Researcher: The target is a dTDP-6-deoxy-L-hexose 3-O-methyltransferase from Alphaproteobacteria: MKKKLLDIKKNFDYENAYMLSAPVERIGKLVSRFELFNKIKAIPGEIIECGVFKGSSLSQFVKLRALYGHSSSKKIIAFDTFGKFPEKCSSDDKKYLKNFTSEAGNQSIEKNKLLKIFKELGVDKNLELIKGNILKTLPQFIKSNKHIKISLLHIDVDTYEPTKICLDILYPHVVKNGVVILDDYGAFPGANKAIDEFFSNKPNVIKSLPYSSYISYVIK

The starting design is a 64-residue minibinder: MGIEYLAYPTPDPKINREKRRLFKEYDREKDRLVKKYGQSGNPKLSKALIKNHDKLHKRVKRLR

Structure prediction before any mutation:
Amino acid sequence: MKKKLLDIKKNFDYENAYMLSAPVERIGKLVSRFELFNKIKAIPGEIIECGVFKGSSLSQFVKLRALYGHSSSKKIIAFDTFGKFPEKCSSDDKKYLKNFTSEAGNQSIEKNKLLKIFKELGVDKNLELIKGNILKTLPQFIKSNKHIKISLLHIDVDTYEPTKICLDILYPHVVKNGVVILDDYGAFPGANKAIDEFFSNKPNVIKSLPYSSYISYVIK
Amino acid sequence: MGIEYLAYPTPDPKINREKRRLFKEYDREKDRLVKKYGQSGNPKLSKALIKNHDKLHKRVKRLR
């Protein structure tokens, strides 16, 4: 018998357990994503998430989109392996990735399980999950989507090469006043390098919210 | 992925109190660094942020 990721009979227990166990720093992540989403709710353009892991941020975005009535007008597109993390990364990032995976694991939620969860909640409309190594899938995606407009871009791919490709390919498609969330800034040397290189000759200012969360962002 | 994955409490309340103190120091230092160096893709800022991250990680791990 397969173990279910979620037992629907325990949904109320999961809600209470999270709210009781989550330290203030984890609540700060929820508040930060809410505030950043609010900046773009009236701005046209799609939502792209690079790096899904267990689906926490993506789940928040699909639900906020539904809450604000934007499910038809704002497509959500998410890129992840939906499996095991890629082994290859720069030597500078290996220690930091190991520190994280030793606590949280190295396995993303399976794509079909995540889609089933969203379907059961009624939030799977206008949603595309793209499985694979983002170094391969993102260039393929943009060839078929050359005119995409992005209002919210969430970059959470940890290391140098994936962060660089997300910025190089997707940032030009972010609309004026669109938001780019840089989840790894300050935490991964490779992500820092990619971000610093990309913005070194741009007028944009990397901002941080004042919460205990570690979220940096840019407004285009 | 910030360092918040280390913020969850342990069974030992003395460790939890010290951990909360260390996270507050971390947050204050982060705010200071952001104000000091700005946020214009400055490598001095991101290098200082990673040092602050590493300091917190080491100090939290040494609690147990």
């Amino acid at each position: 018998m397969k173990k279910k990721l979620l037992d629907i009979k325990k949904n109320f227990d999961y809600e209470n357990a999270y709210m009781l166990s989550a330290p203030v720093e984890r609540i700060g992540k929820l508040v930060s994503r809410f505030e950043l989403f609010n900046k773009i709710k009236a701005i046209p353009g799609e939502i792209i998430e690079c790096g899904v892991f267990k689906g926490s941020s993506l789940s928040q975005f699909v639900k906020l989109r539904a809450l604000y009535g934007h499910s038809s007008s704002k497509k959500i597109i998410a890129f992840d392996t939906f499996g095991k993390f890629p082994e290859k990364c720069s030597s500078d990032d290996k220690k930091y990735l190991k520190n994280f995976t030793s606590e949280a694991g190295n396995q993303s939620i399976e794509k079909n399980k995540l889609l089933k969860i969203f379907k059961e909640l009624g939030v799977d409309k206008n949603l595309e999950l793209i499985k694979g190594n983002i170094l391969k899938t993102l260039p393929q995606f943009i060839k078929s989507n050359k005119h995409i407009k992005i209002s919210l871009l969430h970059i959470d791919v940890d290391t140098y090469e994936p962060t660089k490709i997300c910025l190089d390919i997707l940032y030009p498609h972010v609309v004026k006043n669109g938001v780019v969330i840089l989840d790894d800034y300050g935490a991964f040397p490779g992500a820092n390098k990619a971000i610093d290189e990309f913005f070194s000759n741009k007028p944009n200012v990397i901002k941080s919210l004042p919460y205990s969360s570690y979220i940096s962002y840019v407004i285009k | 992925m910030g360092i918040e994955y280390l913020a969850y409490p342990t069974p030992d309340p003395k460790i939890n109190r010290e951990k909360r103190r260390l996270f507050k120091e971390y947050d204050r230092e982060k705010d200071r660094l952001v104000k000091k160096y700005g946020q214009s893709g400055n490598p001095k800022l991101s290098k200082a942020l990673i040092k602050n991250h590493d300091k917190l990680h080491k100090r939290v791990k040494r609690l147990r």

Where does it sit?

Modeller: Its N-terminal loop lies against target Arg26, Lys29, Phe100 and Glu103. Its first helix passes target Tyr214, a connecting loop meets Ile206, and its second helix runs along Tyr96 and the stretch from Tyr185 to Asp196. Every structure and outcome here comes from a prediction model, with nothing measured in a lab.

Researcher: What does binder Gln39 to Tyr do in the connecting loop?

Modeller: The predicted effect is neutral, so the parent sequence stays. Glutamine touches target Val205 and makes a backbone hydrogen bond with Ile206. Tyrosine instead rests against Ile206 and Lys207, apparently an even trade.

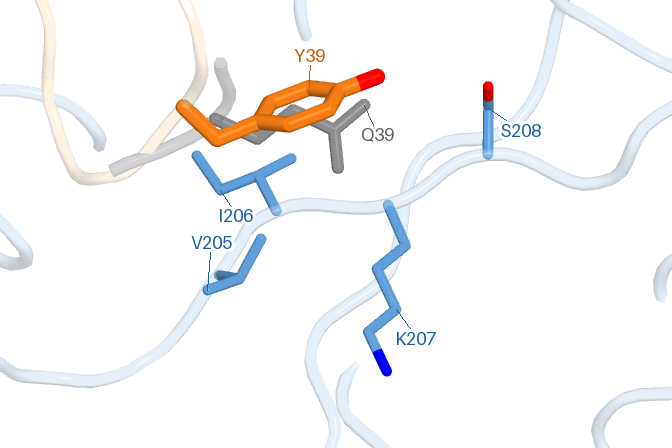
Gln39 to Tyr near target Val205, Ile206 and Lys207, with the old side chain gray, the new one orange and target residues blue. Throughout, dashed lines are the polar contacts of just the one model drawn; the text follows the consensus of the predictions, so the two can differ.

Researcher: And Glu4 to Asn, in the N-terminal loop?

Modeller: That variant scores below the parent sequence and has no reliable placement on the target. Glu4 lies against target Arg26 and forms a salt bridge with Lys29. Shorter, uncharged asparagine probably cannot anchor the loop to that positive patch.

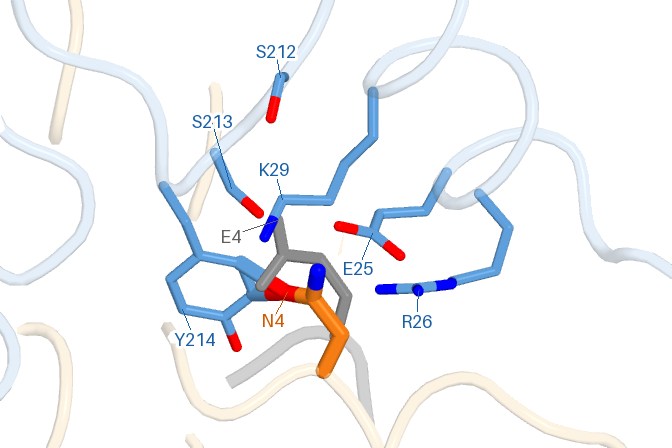
Glu4 to Asn near target Arg26 and Lys29.

Researcher: Ala7 to Glu, along the same loop?

Modeller: It is predicted to be damaging, and the binder's position becomes uncertain. Alanine nestles against target Pro23 and Glu25, so glutamate may crowd the spot and repel Glu25. The parent sequence keeps alanine.

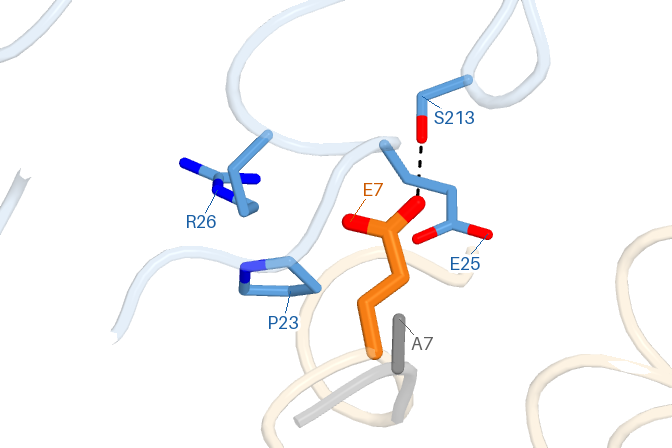
Ala7 to Glu near target Pro23 and Glu25.

Researcher: What about Lys30 to Trp, in the first helix?

Modeller: This ranks higher and becomes the parent sequence. Lysine leans on target Tyr214, whereas tryptophan contacts Gly186 and Ser213 and hydrogen-bonds to Ser208. A broad ring with its own hydrogen-bond donor seems to suit this partly polar surface. Binder Asp27 also gains hydrogen bonds to target Ser213 and Tyr214.

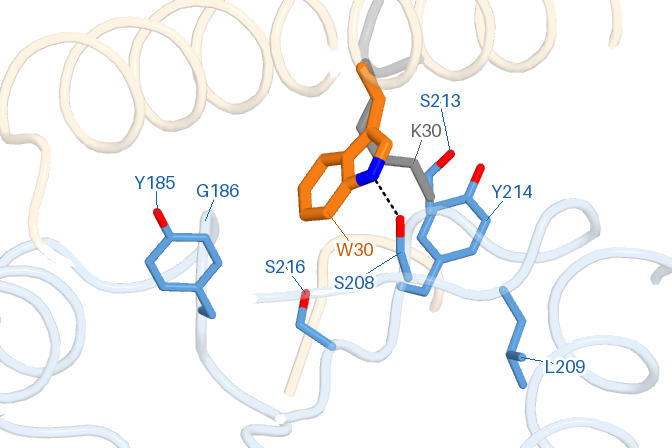
Lys30 to Trp near target Gly186, Ser208, Ser213 and Tyr214.

Researcher: Gly41 to Ile in the connecting loop, with His53 to Tyr in the second helix?

Modeller: The pair is expected to enhance affinity, and both carry forward. Glycine hardly reaches the target, while isoleucine fits among its Ile195, Phe199, Asn204, Val205 and Ile206. Tyr53 keeps histidine's contacts with target Tyr96 and Ala187. Filling a largely hydrophobic pocket is a plausible explanation, though neither replacement appears alone.

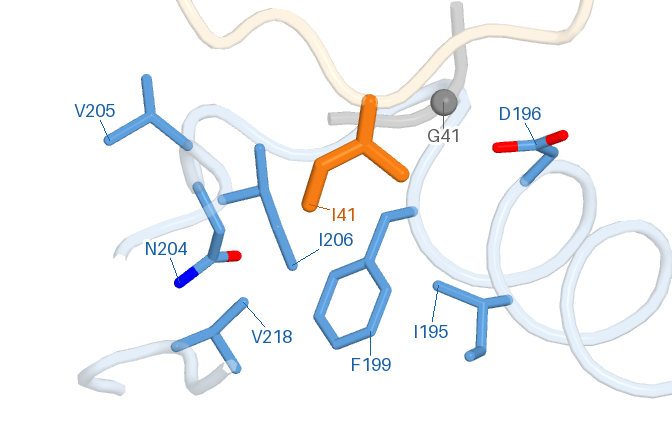
Gly41 to Ile among target Ile195, Phe199, Asn204, Val205 and Ile206.

Researcher: Back in the N-terminal loop, Tyr8 to Leu?

Modeller: The predicted effect is negative, so tyrosine stays. It lies against target Pro23 and Arg26 and hydrogen-bonds to the arginine. Leucine, lacking both ring and hydroxyl, holds no consistent contact. Binder Leu6 and Ala7 lose contacts too, suggesting that Tyr8 steadies the loop.

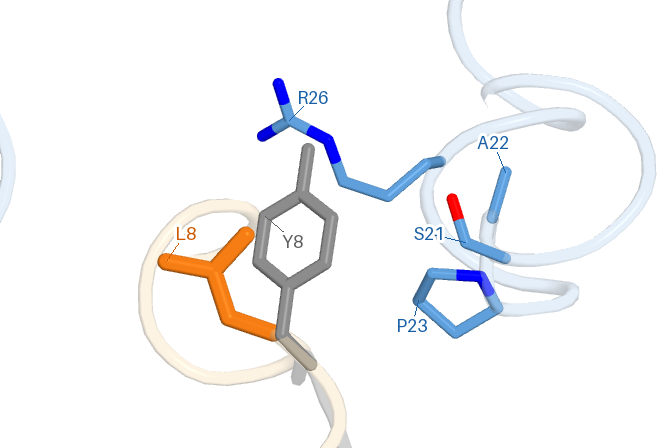
Tyr8 to Leu near target Pro23 and Arg26.

Researcher: Leu49 to Thr, in the second helix?

Modeller: It scores above the parent sequence and takes its place. Leucine's contacts with target Tyr185 and Gly186 give way to a hydrogen bond from threonine to Asn192. Binder Leu45 now covers target Tyr185 and Ile206, although Gln39 loses its contacts. The smaller polar residue may gain a partner while letting its neighbour settle in.

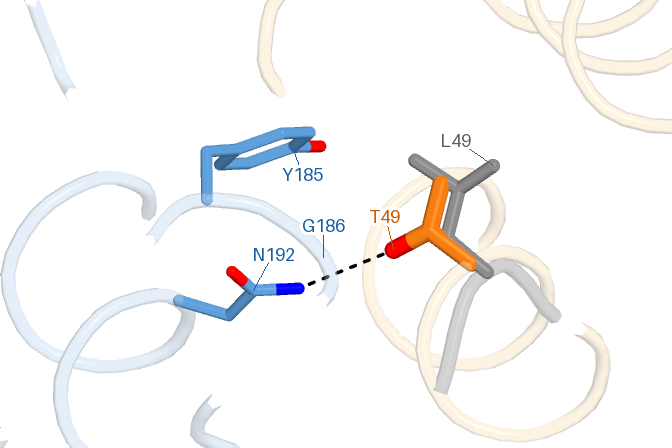
Leu49 to Thr near target Tyr185, Gly186 and Asn192.

Researcher: How does Ile41 to Met fare?

Modeller: It ranks lower, and isoleucine remains. Methionine reaches the same pocket but misses target Asn204, and binder Trp30 slips off target Tyr185 and Gly186. A rigid, branched side chain may seat the loop better than a flexible one.

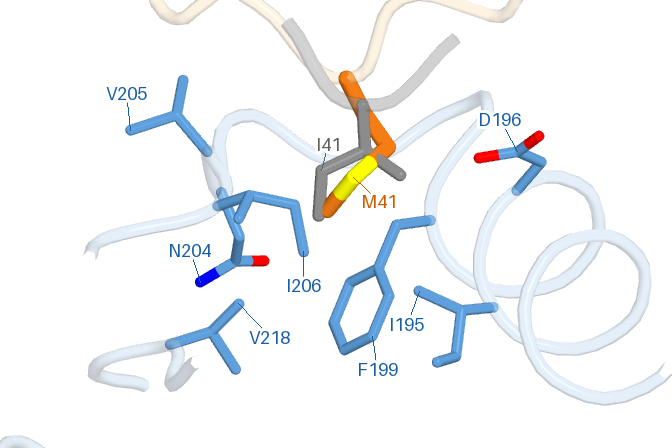
Ile41 to Met among target Ile195, Phe199, Asn204 and Ile206.

Researcher: What about Glu4 to Arg, Leu6 to Phe, Ala7 to Gln and Phe23 to Thr together?

Modeller: That combination is expected to reduce affinity and is dropped. Arg4 forfeits glutamate's salt bridges, which in the parent sequence reach both target Arg26 and Lys29. Phe6 still touches target Glu103, Gln7 leaves Pro23 and Glu25 to hydrogen-bond with Tyr214, and Thr23 only grazes Glu25 and Tyr214. The charge reversal is a likely contributor, but the four effects cannot be separated.

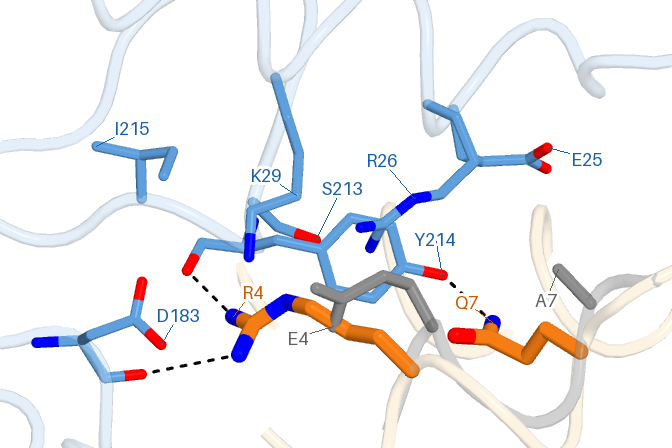
Glu4 to Arg and Ala7 to Gln near target Glu25, Arg26, Lys29 and Tyr214.

Researcher: Ala7 to Leu with Trp30 to Tyr?

Modeller: This variant scores below the parent sequence, so neither is kept. Leu7 retains target Glu25 but loses Pro23. Tyr30 abandons target Tyr185, Gly186 and Ser208, moving toward Tyr214 and hydrogen-bonding to Ser216. Either the added bulk at 7 or the smaller ring at 30 could be responsible.

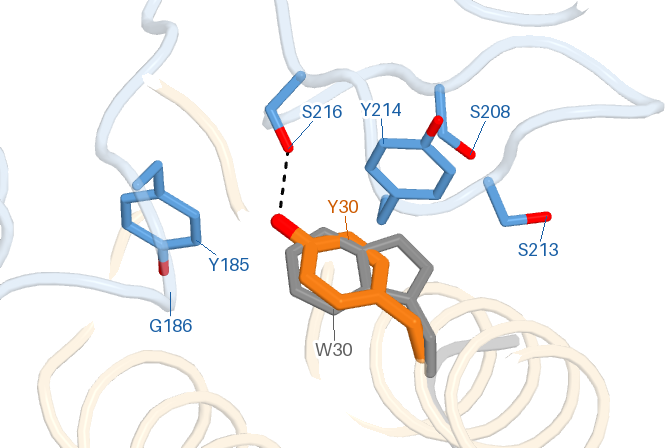
Trp30 to Tyr near target Tyr185, Ser208, Tyr214 and Ser216.

Researcher: Phe23 to His, in the first helix?

Modeller: The replacement is predicted to be damaging and is set aside. Phenylalanine lies against target Glu25 and Tyr214, while histidine offers only a hydrogen bond to Tyr214. Binder Leu45 also loses its hold on target Tyr185 and Ile206. Nonpolar coverage seems worth more here than one polar bond.

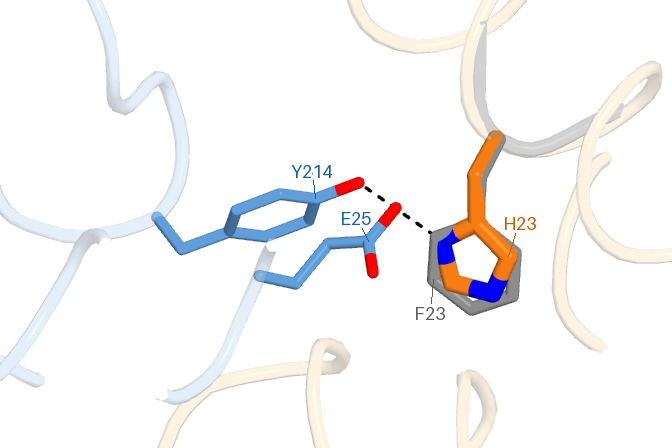
Phe23 to His near target Glu25 and Tyr214.

Researcher: Ile3 to Leu, Val34 to Leu, Lys58 to Glu and Arg62 to Lys?

Modeller: The predicted effect is positive, and all four enter the parent sequence. Leu34, in the first helix, rests on target Ile206, which valine scarcely reaches. Leu3 largely withdraws from target Tyr214, and positions 58 and 62 have no lasting target contact before or after. Binder Tyr5 and His57 gain hydrogen bonds to target Asn99. The longer reach at 34 may help, but no single replacement can be credited.

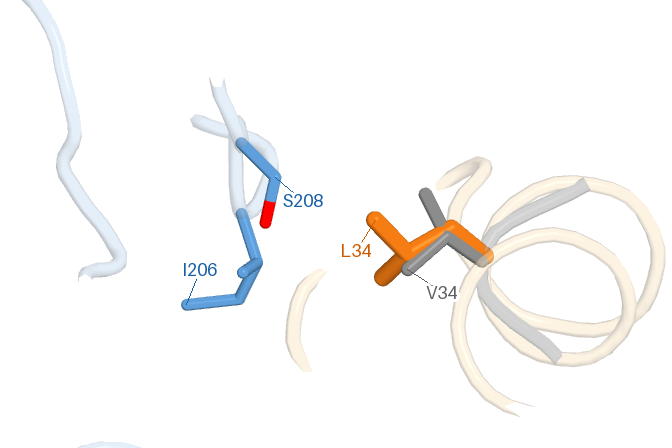
Val34 to Leu near target Ile206 and Ser208.

Researcher: What if Trp30 to Lys and Thr49 to Leu restore two starting residues?

Modeller: The variant ranks far lower and is discarded. Lys30 stays on target Ser213, hydrogen-bonding to its backbone, but loses Tyr185 and Ser208. Leu49 gives up the bond to target Asn192 and touches Tyr185, which binder Leu45 leaves. This agrees with the separate predicted gains from Trp30 and Thr49.

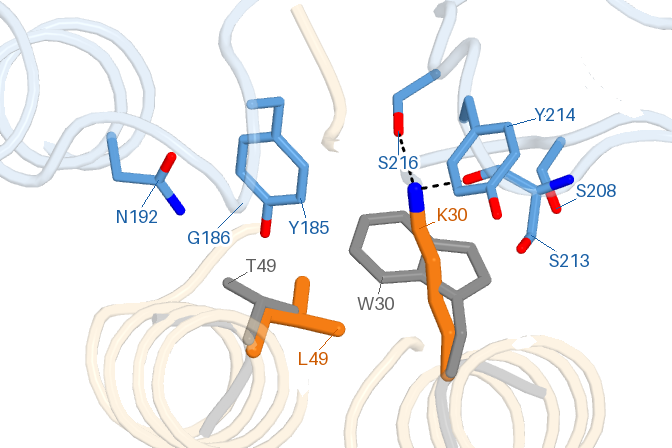
Trp30 to Lys and Thr49 to Leu near target Tyr185, Asn192, Ser208 and Ser213.

Researcher: Tyr5 to Lys, Leu6 to Gln, Pro43 to Gln and Ser46 to Tyr?

Modeller: Together they score far below the parent sequence, which stands, and no dependable pose emerges. Tyr5 normally meets target Asn99, Phe100 and Glu103, Leu6 touches Glu103, and Pro43 just brushes Asp196. Ser46, in the second helix, hydrogen-bonds to target Tyr185, Asn192 and Asp196. Tyrosine may not fit that polar niche, though the losses at 5 and 6 could matter as much.

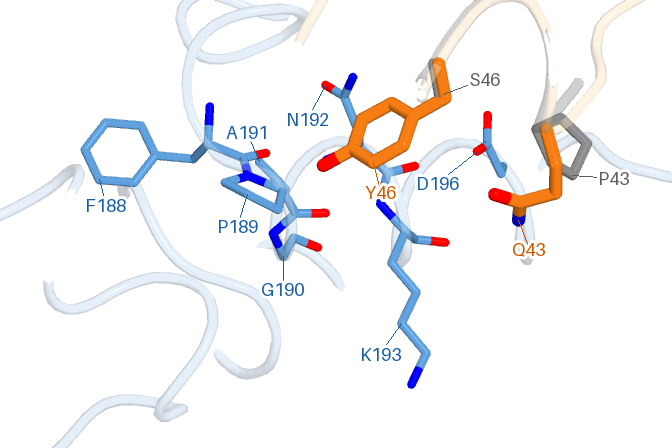
Ser46 to Tyr and Pro43 to Gln near target Asn192 and Asp196, with the variant laid onto the parent sequence's pose.

Researcher: Glu4 to Leu with Leu34 to Thr?

Modeller: Affinity is expected to fall, so the parent sequence is unchanged. Leu4 still lies against target Arg26 and Lys29 but cannot form salt bridges, and Thr34 loses Ile206. Either loss may count, although every variant lacking Glu4 ranks lower.

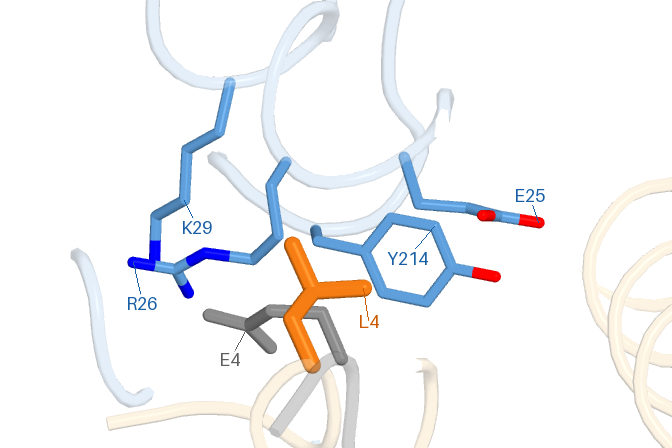
Glu4 to Leu near target Glu25, Arg26, Lys29 and Tyr214.

Researcher: Tyr8 to Ile, Gly38 to Phe, Ser46 to Asn and Tyr53 to Gly?

Modeller: The predicted effect is strongly negative, leaving the binder's placement unresolved, and none is kept. The variant removes the rings that meet target Pro23 and Arg26 at position 8, and Tyr96 and Ala187 at 53. It also alters the hydrogen-bonding serine and adds bulk to a loop glycine that only skims target Val205. Several supports probably weaken at once.

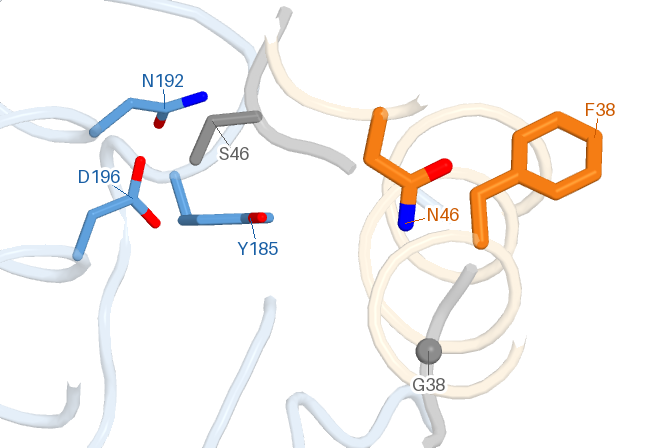
Ser46 to Asn and Gly38 to Phe, laid onto the parent sequence's pose, with target Tyr185, Asn192 and Asp196.

Researcher: Which design is best overall?

Modeller: The one carrying Leu3, Trp30, Leu34, Ile41, Thr49, Tyr53, Glu58 and Lys62. It ranks far higher than the start, with a confidently predicted interface: MGLEYLAYPTPDPKINREKRRLFKEYDREWDRLLKKYGQSINPKLSKATIKNYDKLHERVKKLR

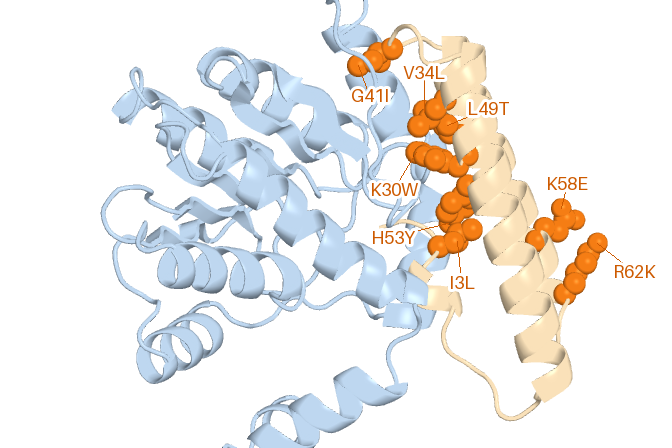
The final complex, with the target pale blue, the binder pale orange and side chains that differ from the start as orange spheres.

Researcher: What does this target want from a binder?

Modeller: In the N-terminal loop, the predictions favor an acid at 4 facing target Arg26 and Lys29, a small residue at 7, and tyrosine at 8 against Pro23 and Arg26. In the first helix, they favor phenylalanine at 23 against target Tyr214 and tryptophan at 30 spanning Tyr185, Ser208 and Ser213. Branched, hydrophobic isoleucine at 41 suits the pocket by target Ile195 and Phe199, and small, polar threonine at 49 pairs with Asn192. Tyr5, Leu34, Ser46 and Tyr53 also support the modelled interface, though their evidence comes only from combined replacements.

The predictions disfavor removing or reversing the charge at 4, placing an acid beside target Glu25, shrinking the rings at 8, 23 or 30, and putting flexible methionine at 41.